# A nanobody against holo-[acyl-carrier-protein] synthase

The target is bacterial holo-[acyl-carrier-protein] synthase: MLGIDMVNVERIELAIKRRERFLYRVFSPEEIEEVKNRKKFYEALAGKFACKEAVIKALGGGLSPKDISVMHREDGSPYIILSDRARKKFESFMVNSIVVSISHDGGFAIAVAMLEKEVI

The starting nanobody, numbered sequentially like the target: QVQLQESGGGLVQAGGSLRLSCAASGSTSSIIYMGWYRQAPGKEREFVAGISSGGLTKYADSVKGRFTISRDNAKNTVYLQMNSLKPEDTAVYYCAVAQYLVAGLGLSDERLYQYWGQGTQVTVSS

Predicted structure:
Amino acid sequence: MLGIDMVNVERIELAIKRRERFLYRVFSPEEIEEVKNRKKFYEALAGKFACKEAVIKALGGGLSPKDISVMHREDGSPYIILSDRARKKFESFMVNSIVVSISHDGGFAIAVAMLEKEVI
Amino acid sequence: QVQLQESGGGLVQAGGSLRLSCAASGSTSSIIYMGWYRQAPGKEREFVAGISSGGLTKYADSVKGRFTISRDNAKNTVYLQMNSLKPEDTAVYYCAVAQYLVAGLGLSDERLYQYWGQGTQVTVSS
Repeated sequence: MLGIDMVNVERIELAIKRRERFLYRVFSPEEIEEVKNRKKFYEALAGKFACKEAVIKALGGGLSPKDISVMHREDGSPYIILSDRARKKFESFMVNSIVVSISHDGGFAIAVAMLEKEVI
Repeated sequence: QVQLQESGGGLVQAGGSLRLSCAASGSTSSIIYMGWYRQAPGKEREFVAGISSGGLTKYADSVKGRFTISRDNAKNTVYLQMNSLKPEDTAVYYCAVAQYLVAGLGLSDERLYQYWGQGTQVTVSS
């Protein structure tokens, strides 16, 4: 129901530079397209990665980063695209929504994800 | 892209019943939420009912106990069974679909839904 993850931006950058396949195994084409021209490209990817991991933890694990795509609306609010596997896990919790927050500081990205369970 | 086609609207006497249907077509994989909204003349569009692919439902207070939402995941179709209809239920009814989660938004938040139908008129005469 709750997940948190912290990611070192430099480690994400190095992983991608050493093995370009890492980028395409972890991130969807849509996620990459959203940030490809950003000045802080690796920081943005680190934020998405931390958010993916936080969401996976909130869903109880057993998913890979590509099962969770983290996108942003024009107002900057995040939205989450789920694979079929991830969607089935999310639906099993019978929750109303998901809350996520992403922050960057000091060469790190941190994300939290929480499933908002409706108590009725 | 997802296209939505509502059907089942019409004219009915107060106390009567109608069943609305909305079929989703196009790129319909991974639909998470389906819902119904309505808009009466001169009023803001309001939430009526929503349902997740896992069967979680939510209803506006004004329709609880009278309306029932259901879905057929195999057909990507959502239904609204409307019983004990009242004149104040008169509105254009819209189908809505969400394929993404939006952080902090749940079934009843209009901003959750990415695709909308054209609407079907329901008129309840006294």

However plausible they seem, all the structures and binding effects here are computed, and none is measured.

## The hydrophobic patch and the neighboring helix

Round 1 puts histidine in place of the binder's Leu101, in CDR3, and the design ranks far worse. The leucine makes a backbone-to-backbone hydrogen bond with the target's Ile80 and rests against Leu82, Phe90 and Ile98. With histidine, the model cannot place the binder reliably. A flat, polar ring probably suits this oily patch poorly.

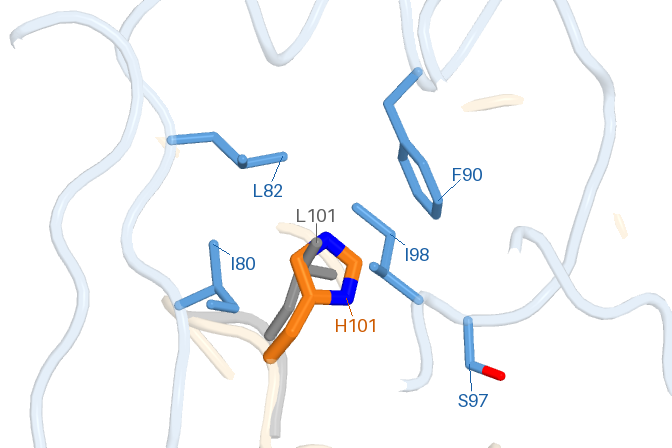
Histidine (orange) in place of Leu101 (gray), with the target's Ile80, Leu82, Phe90 and Ile98 in blue. Throughout, dashed lines are the polar contacts of just the one model drawn; some don't hold up in repeat predictions, and the text doesn't count them.

Glutamate in place of the binder's Ser53, in CDR2, gives higher predicted affinity in round 2. The serine hydrogen-bonds to Arg87 and Glu91 on a target helix. Glutamate lies against both and forms a salt bridge with Arg87, which may outweigh the like charge of Glu91 nearby. Elsewhere, the binder's Leu56 gains contact with the target's Asn96, while Ser30 loses its hydrogen bond to the target's Asp84. This design becomes the running best.

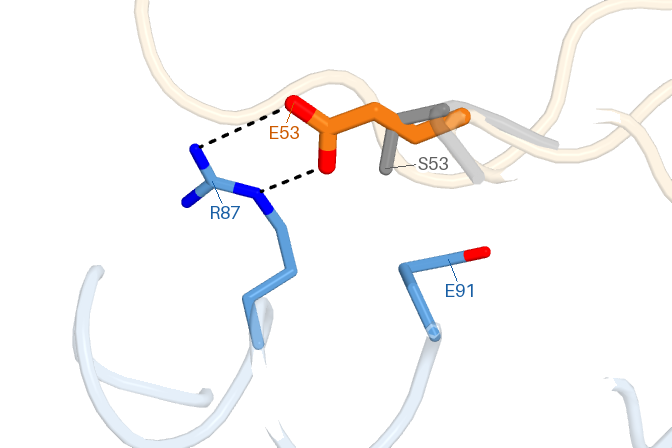
Glutamate in place of Ser53, beside the target's Arg87 and Glu91.

With tyrosine in place of the binder's Leu101, the round 3 design is far less likely to bind, by the model. No dependable complex emerges. Tyrosine offers plenty of nonpolar surface, but its rigid ring and hydroxyl may not fit where leucine meets the target's Leu82, Phe90 and Ile98.

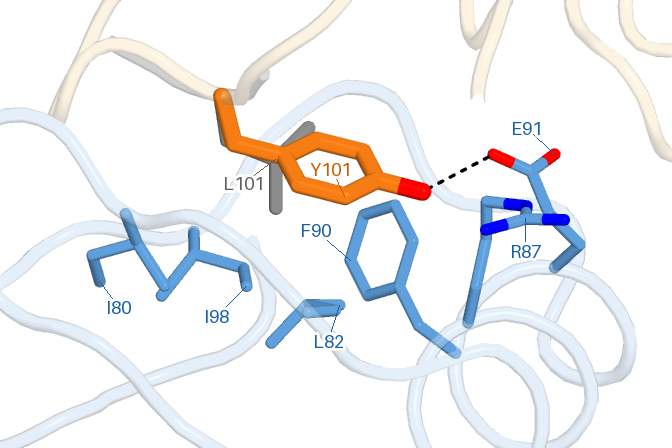
Tyrosine in place of Leu101, with the target's Ile80, Leu82, Phe90 and Ile98.

Round 4 combines three binder changes, tyrosine in place of Gly54, leucine in place of Lys58 and tyrosine in place of Leu101, and ranks far worse. In the running best, the Gly54 backbone hydrogen-bonds to the target's Glu91, and Lys58 only grazes the target's Val119. The variant's placement is uncertain, as with Tyr101 alone, so it says little about the two CDR2 changes.

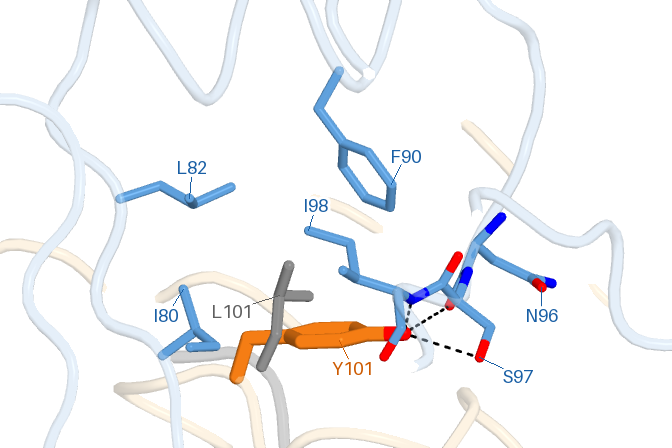
Tyrosine in place of Leu101, near the target's Leu82, Phe90, Asn96 and Ile98.

In round 5 the binder takes isoleucine in place of Leu56, leucine in place of Lys58 and tyrosine in place of Leu101. Predicted affinity is far lower. Leu56 normally lies against the target's Met94, Val95 and Asn96, but this variant has no trustworthy structure for comparison. Tyr101 could account for the result by itself.

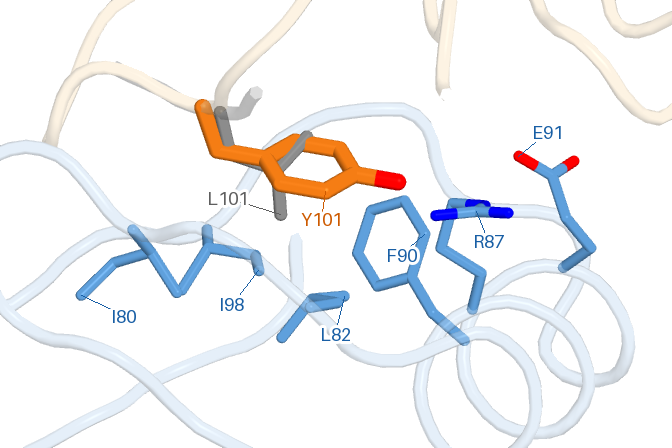
Tyrosine in place of Leu101, among the target's Leu82, Arg87, Phe90 and Ile98.

## Around Glu91 and Asn96

Asparagine in place of the binder's Leu107, in CDR3, ranks worse in round 6. The leucine's backbone hydrogen-bonds to Asn96 on a target strand. The asparagine loses that bond and only brushes Asn96, although the binder's Tyr33 gains contact there. A polar side chain may hold this stretch of backbone in position less well.

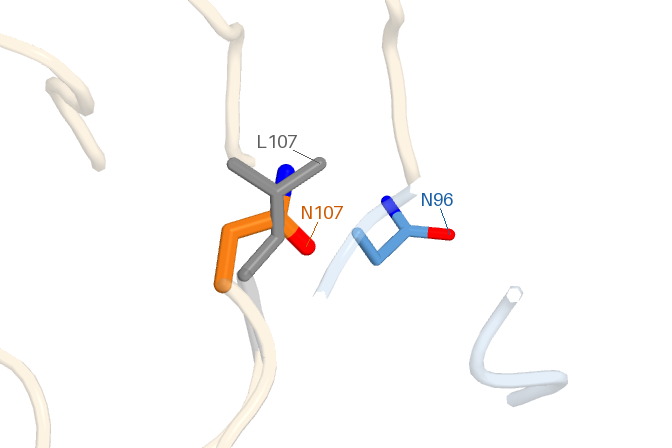
Asparagine in place of Leu107, beside the target's Asn96.

Round 7 tests tyrosine in place of the binder's Gly54 alone, and the model finds binding far less likely. The ring settles against the target's Lys88 and Glu91, but the backbone hydrogen bond to Glu91 disappears, as does Leu56's contact with the target's Asn96. Glycine allows close approaches and unusual backbone angles, and a bulky replacement may deny CDR2 both.

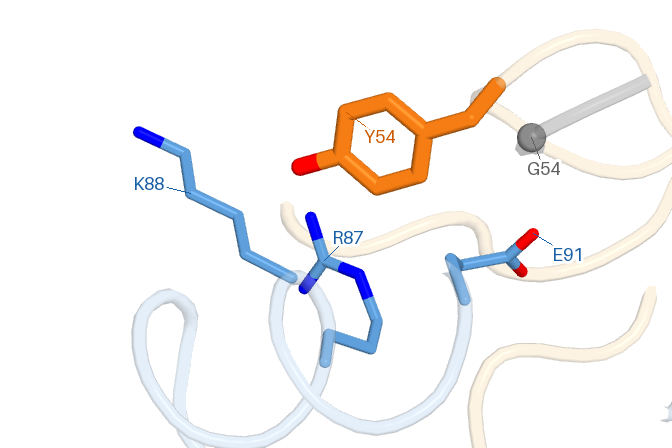
Tyrosine in place of Gly54, with the target's Arg87, Lys88 and Glu91.

Predicted affinity is far lower in round 8, with isoleucine in place of the binder's Leu56. Isoleucine keeps contact with the target's Met94 and Val95 but not Asn96. The binder's Tyr33 and Leu107 now press on Asn96, yet Leu107 loses its backbone hydrogen bond to it. Isoleucine branches closer to the backbone than leucine, which may be enough to shift the binder's seating.

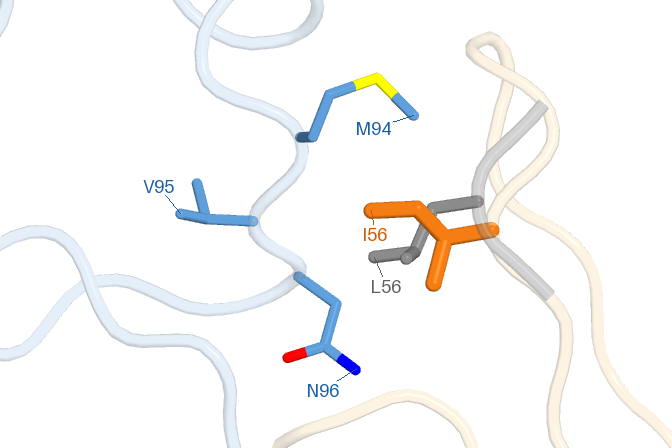
Isoleucine in place of Leu56, against the target's Met94, Val95 and Asn96.

Round 9 puts isoleucine in place of the binder's Leu107, and the design ranks better, becoming the running best. Both residues make the same backbone hydrogen bond to the target's Asn96, so the contacts do not explain the gain. Together with the asparagine result, it suggests that this position prefers a nonpolar side chain.

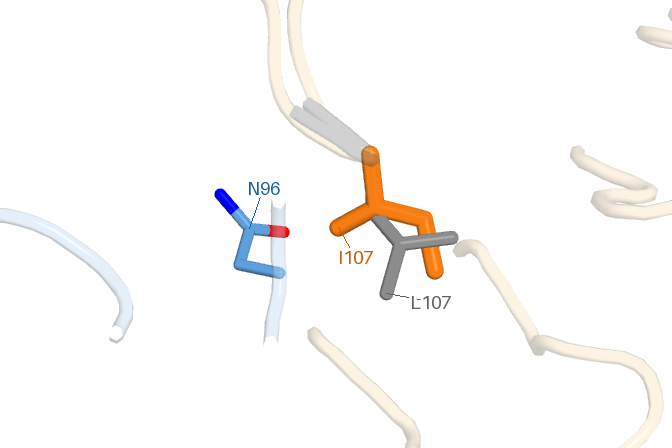
Isoleucine in place of Leu107, beside the target's Asn96.

Tyrosine in place of the binder's Gly54 returns in round 10, now alongside Ile107, and ranks far worse. The ring touches the target's Glu91, but the backbone hydrogen bond to that residue is lost, along with Ile107's bond to the target's Asn96. Bulk here appears to disturb contacts beyond its own loop.

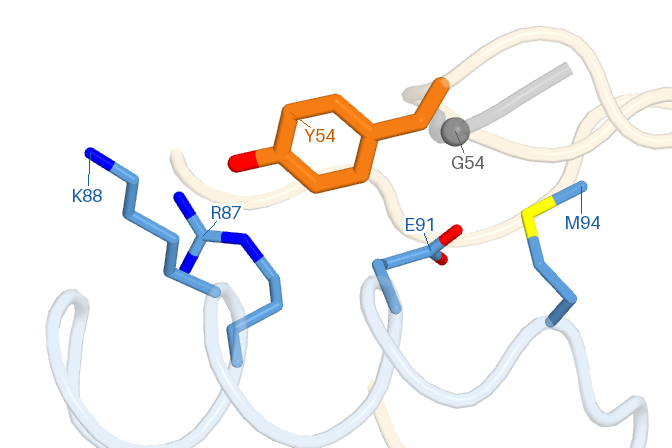
Tyrosine in place of Gly54, with the target's Arg87, Lys88, Glu91 and Met94.

## Along the target's strands and loop

In round 11, tyrosine in place of the binder's Leu101 makes binding far less likely, by the model. Where leucine pairs with the target's Ile80 and covers the hydrophobic patch, tyrosine again leaves the binder's position unresolved. Ile107 does not compensate.

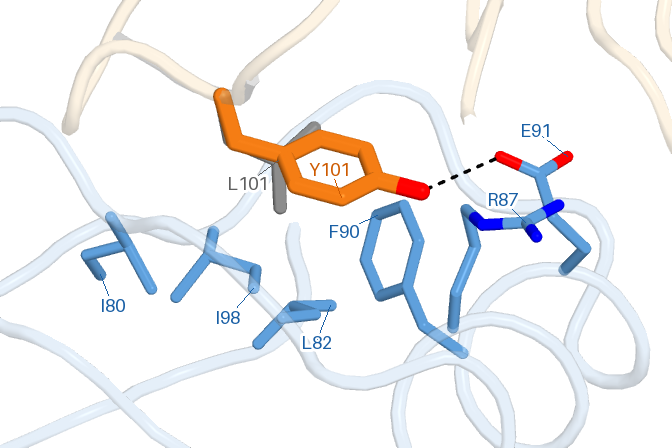
Tyrosine in place of Leu101, facing the target's Ile80, Leu82, Phe90 and Ile98.

Round 12 puts isoleucine in place of the binder's Leu56, and predicted affinity is far lower. This time both side chains touch the same target loop residues, Met94 and Val95, so their direct contacts do not explain the drop. As in round 8, however, binder residue 107 loses its backbone hydrogen bond to the target's Asn96, which points to an indirect effect of side-chain shape.

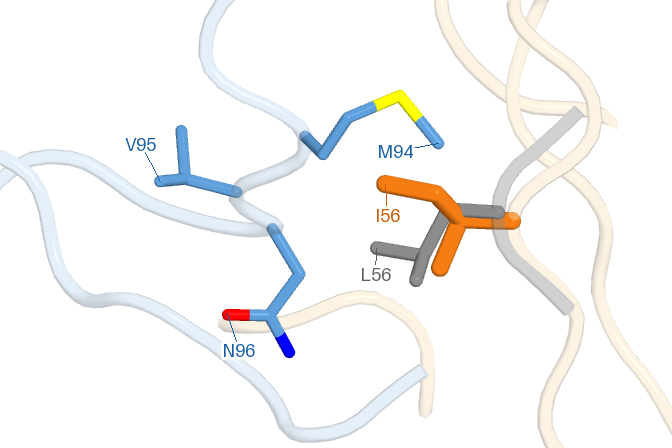
Isoleucine in place of Leu56, near the target's Met94, Val95 and Asn96.

Valine in place of the binder's Arg111, in CDR3, ranks far worse in round 13. The arginine's backbone hydrogen-bonds to the target's Arg73 in the starting design, but in the running best it only skims that residue, as does the valine. The contacts leave this large loss unexplained.

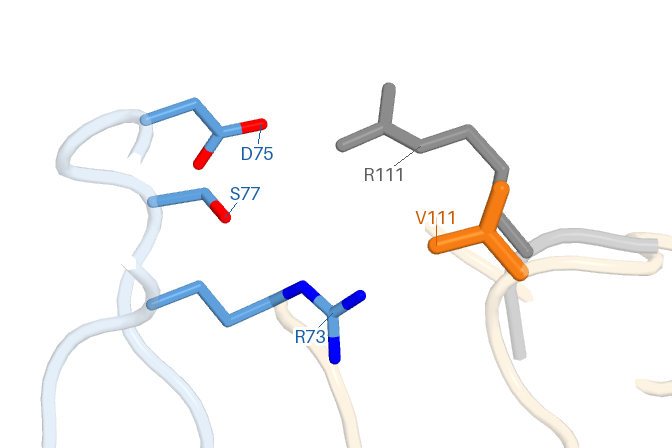
Valine in place of Arg111, with the target's Arg73, Asp75 and Ser77.

With threonine in place of the binder's Leu105, also in CDR3, round 14 gives lower predicted affinity. Leucine lightly touches the target's Arg73, Asn96 and Ser97, and the shorter, more polar threonine no longer reaches Arg73. So faint a contact is a weak explanation, and the leucine may also help shape its own loop.

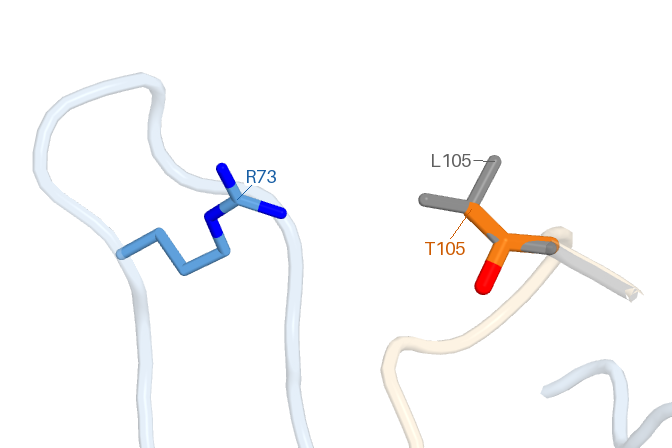
Threonine in place of Leu105, near the target's Arg73.

Round 15 tries valine in place of the binder's Leu101 and ranks far worse. Valine keeps the backbone pairing with the target's Ile80 and the contacts with Phe90 and Ile98, but falls short of Leu82. New contacts, from the binder's Glu53 to the target's Arg87 and from Val102 to the target's Tyr79, do not make up the difference. With valine too short and the rings apparently ill-fitting, the patch seems to select for shape as well as hydrophobicity.

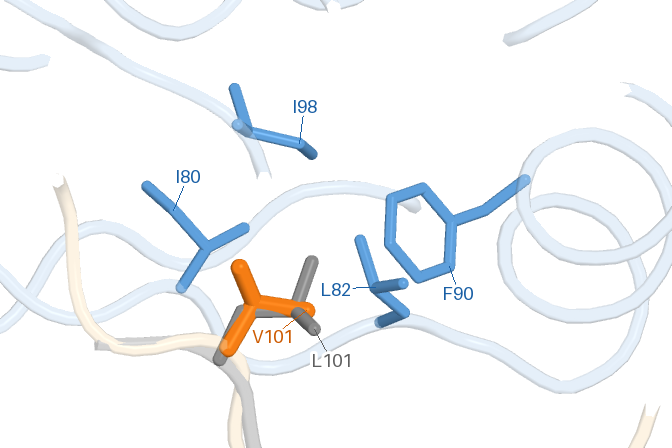
Valine in place of Leu101, with the target's Ile80, Leu82, Phe90 and Ile98.

## The helix face and the patch beside it

Round 16 brings leucine in place of Ile32, arginine in place of Glu53 and arginine in place of Lys58, all on the binder. By the model the design is more likely to bind, and it becomes the running best. In CDR1, Ile32 rests only on the target's Arg87, whereas leucine also reaches Leu82 and Phe90. Arg53 gives up the salt bridge with Arg87 and sits near its like charge, but lies along Arg87, Phe90 and Glu91. Arg58 keeps a salt bridge that Lys58 by now makes with the target's Glu118.

Elsewhere, the binder's Tyr33 gains a hydrogen bond to the target's Val95 backbone, Leu56 reaches Glu118, and Leu101 adds packing against Ile80. The binder's Ser52 and Gly54 lose their hydrogen bonds to Glu91, so those bonds appear dispensable. Fuller coverage of the hydrophobic patch may explain the gain, but no single change can be credited.

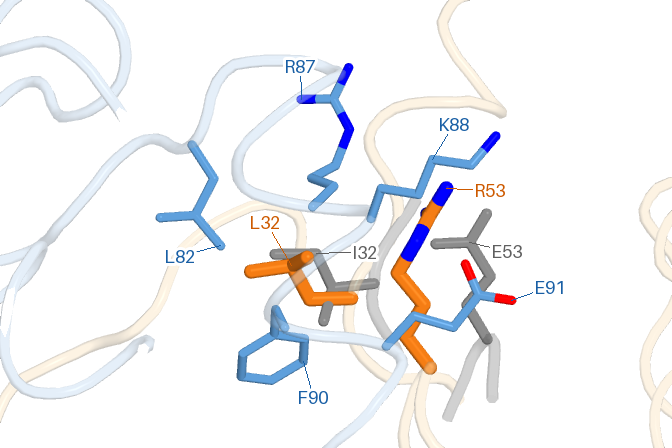
Arginine in place of Glu53 and leucine in place of Ile32, with the target's Leu82, Arg87, Phe90 and Glu91.

Round 17 gives the binder glutamate in place of Arg53, tyrosine in place of Leu101 and leucine in place of Ile107. It ranks far worse. The running best's contacts with the target's helix, hydrophobic patch and Asn96 give way to an uncertain placement. Glu53 and Leu107 both occur in earlier well-placed designs, which makes Tyr101 the likeliest cause.

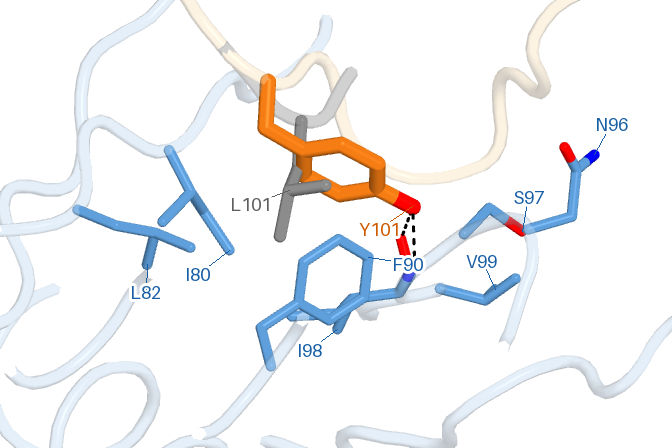
Tyrosine in place of Leu101, near the target's Ile80, Leu82, Phe90 and Ile98.

Round 18 isolates tyrosine in place of the binder's Leu101, and predicted affinity is far lower. Leucine here nestles against the target's Ile80, Leu82, Phe90 and Ile98, while tyrosine once more yields no reliable complex. The ring is no better tolerated beside Leu32 and Arg53.

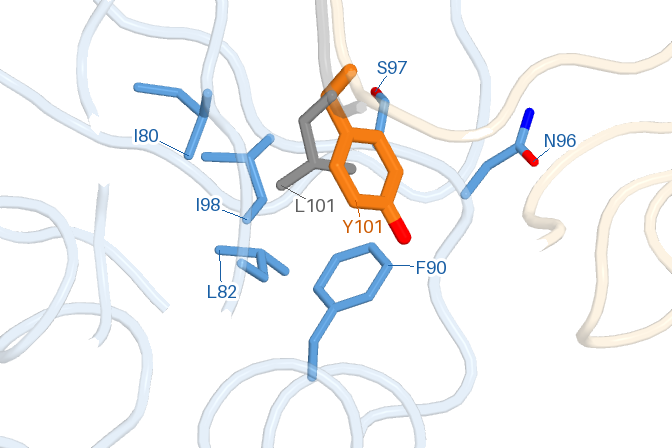
Tyrosine in place of Leu101, with the target's Leu82, Phe90, Ser97 and Ile98.

## The whole interface

The best design overall comes from round 16 and carries Leu32, Arg53, Arg58 and Ile107. It ranks far better than the start, and its interface is predicted with confidence.

Its sequence is: QVQLQESGGGLVQAGGSLRLSCAASGSTSSILYMGWYRQAPGKEREFVAGISRGGLTRYADSVKGRFTISRDNAKNTVYLQMNSLKPEDTAVYYCAVAQYLVAGLGISDERLYQYWGQGTQVTVSS

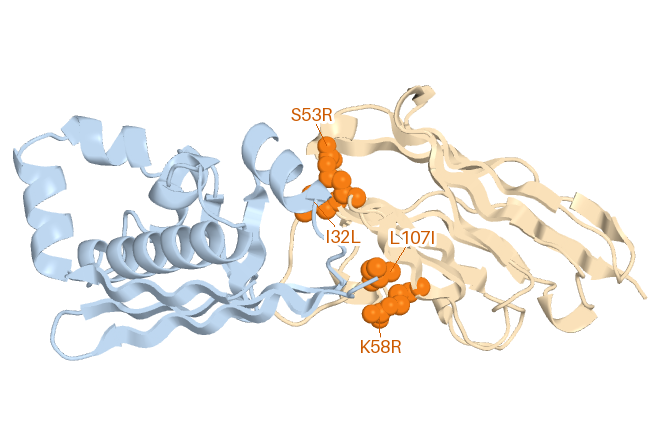
The final complex, with the target in pale blue, the binder in pale orange and the side chains that differ from the start as orange spheres.

The predictions favor a binder that lays CDR3 along the target's strands, with Leu101, Ala103 and Gly104 pairing backbone to backbone with the target's Ile80, Pro78 and Ile98, respectively. The binder's Tyr100 rests alongside, on the target's Tyr79 and Ile81. Above all, they favor leucine at binder position 101, filling the patch formed by the target's Ile80, Leu82, Phe90 and Ile98.

Around that core, the model prefers glycine at binder position 54, leucine at 56 against the target's Met94 and Val95, and isoleucine at 107 with its backbone bonded to the target's Asn96. Leu32 and Arg53 on the target's helix and Arg58 opposite its Glu118 are favored as a set. Position 53 accepts a long side chain of either charge in the settings tried. The binder's Leu105 and Arg111 are worth keeping despite their faint contacts.

The changes that the predictions disfavor are rings or a shorter side chain at binder position 101, bulk at 54, isoleucine at 56, small polar residues at 105 and 107, and valine at 111.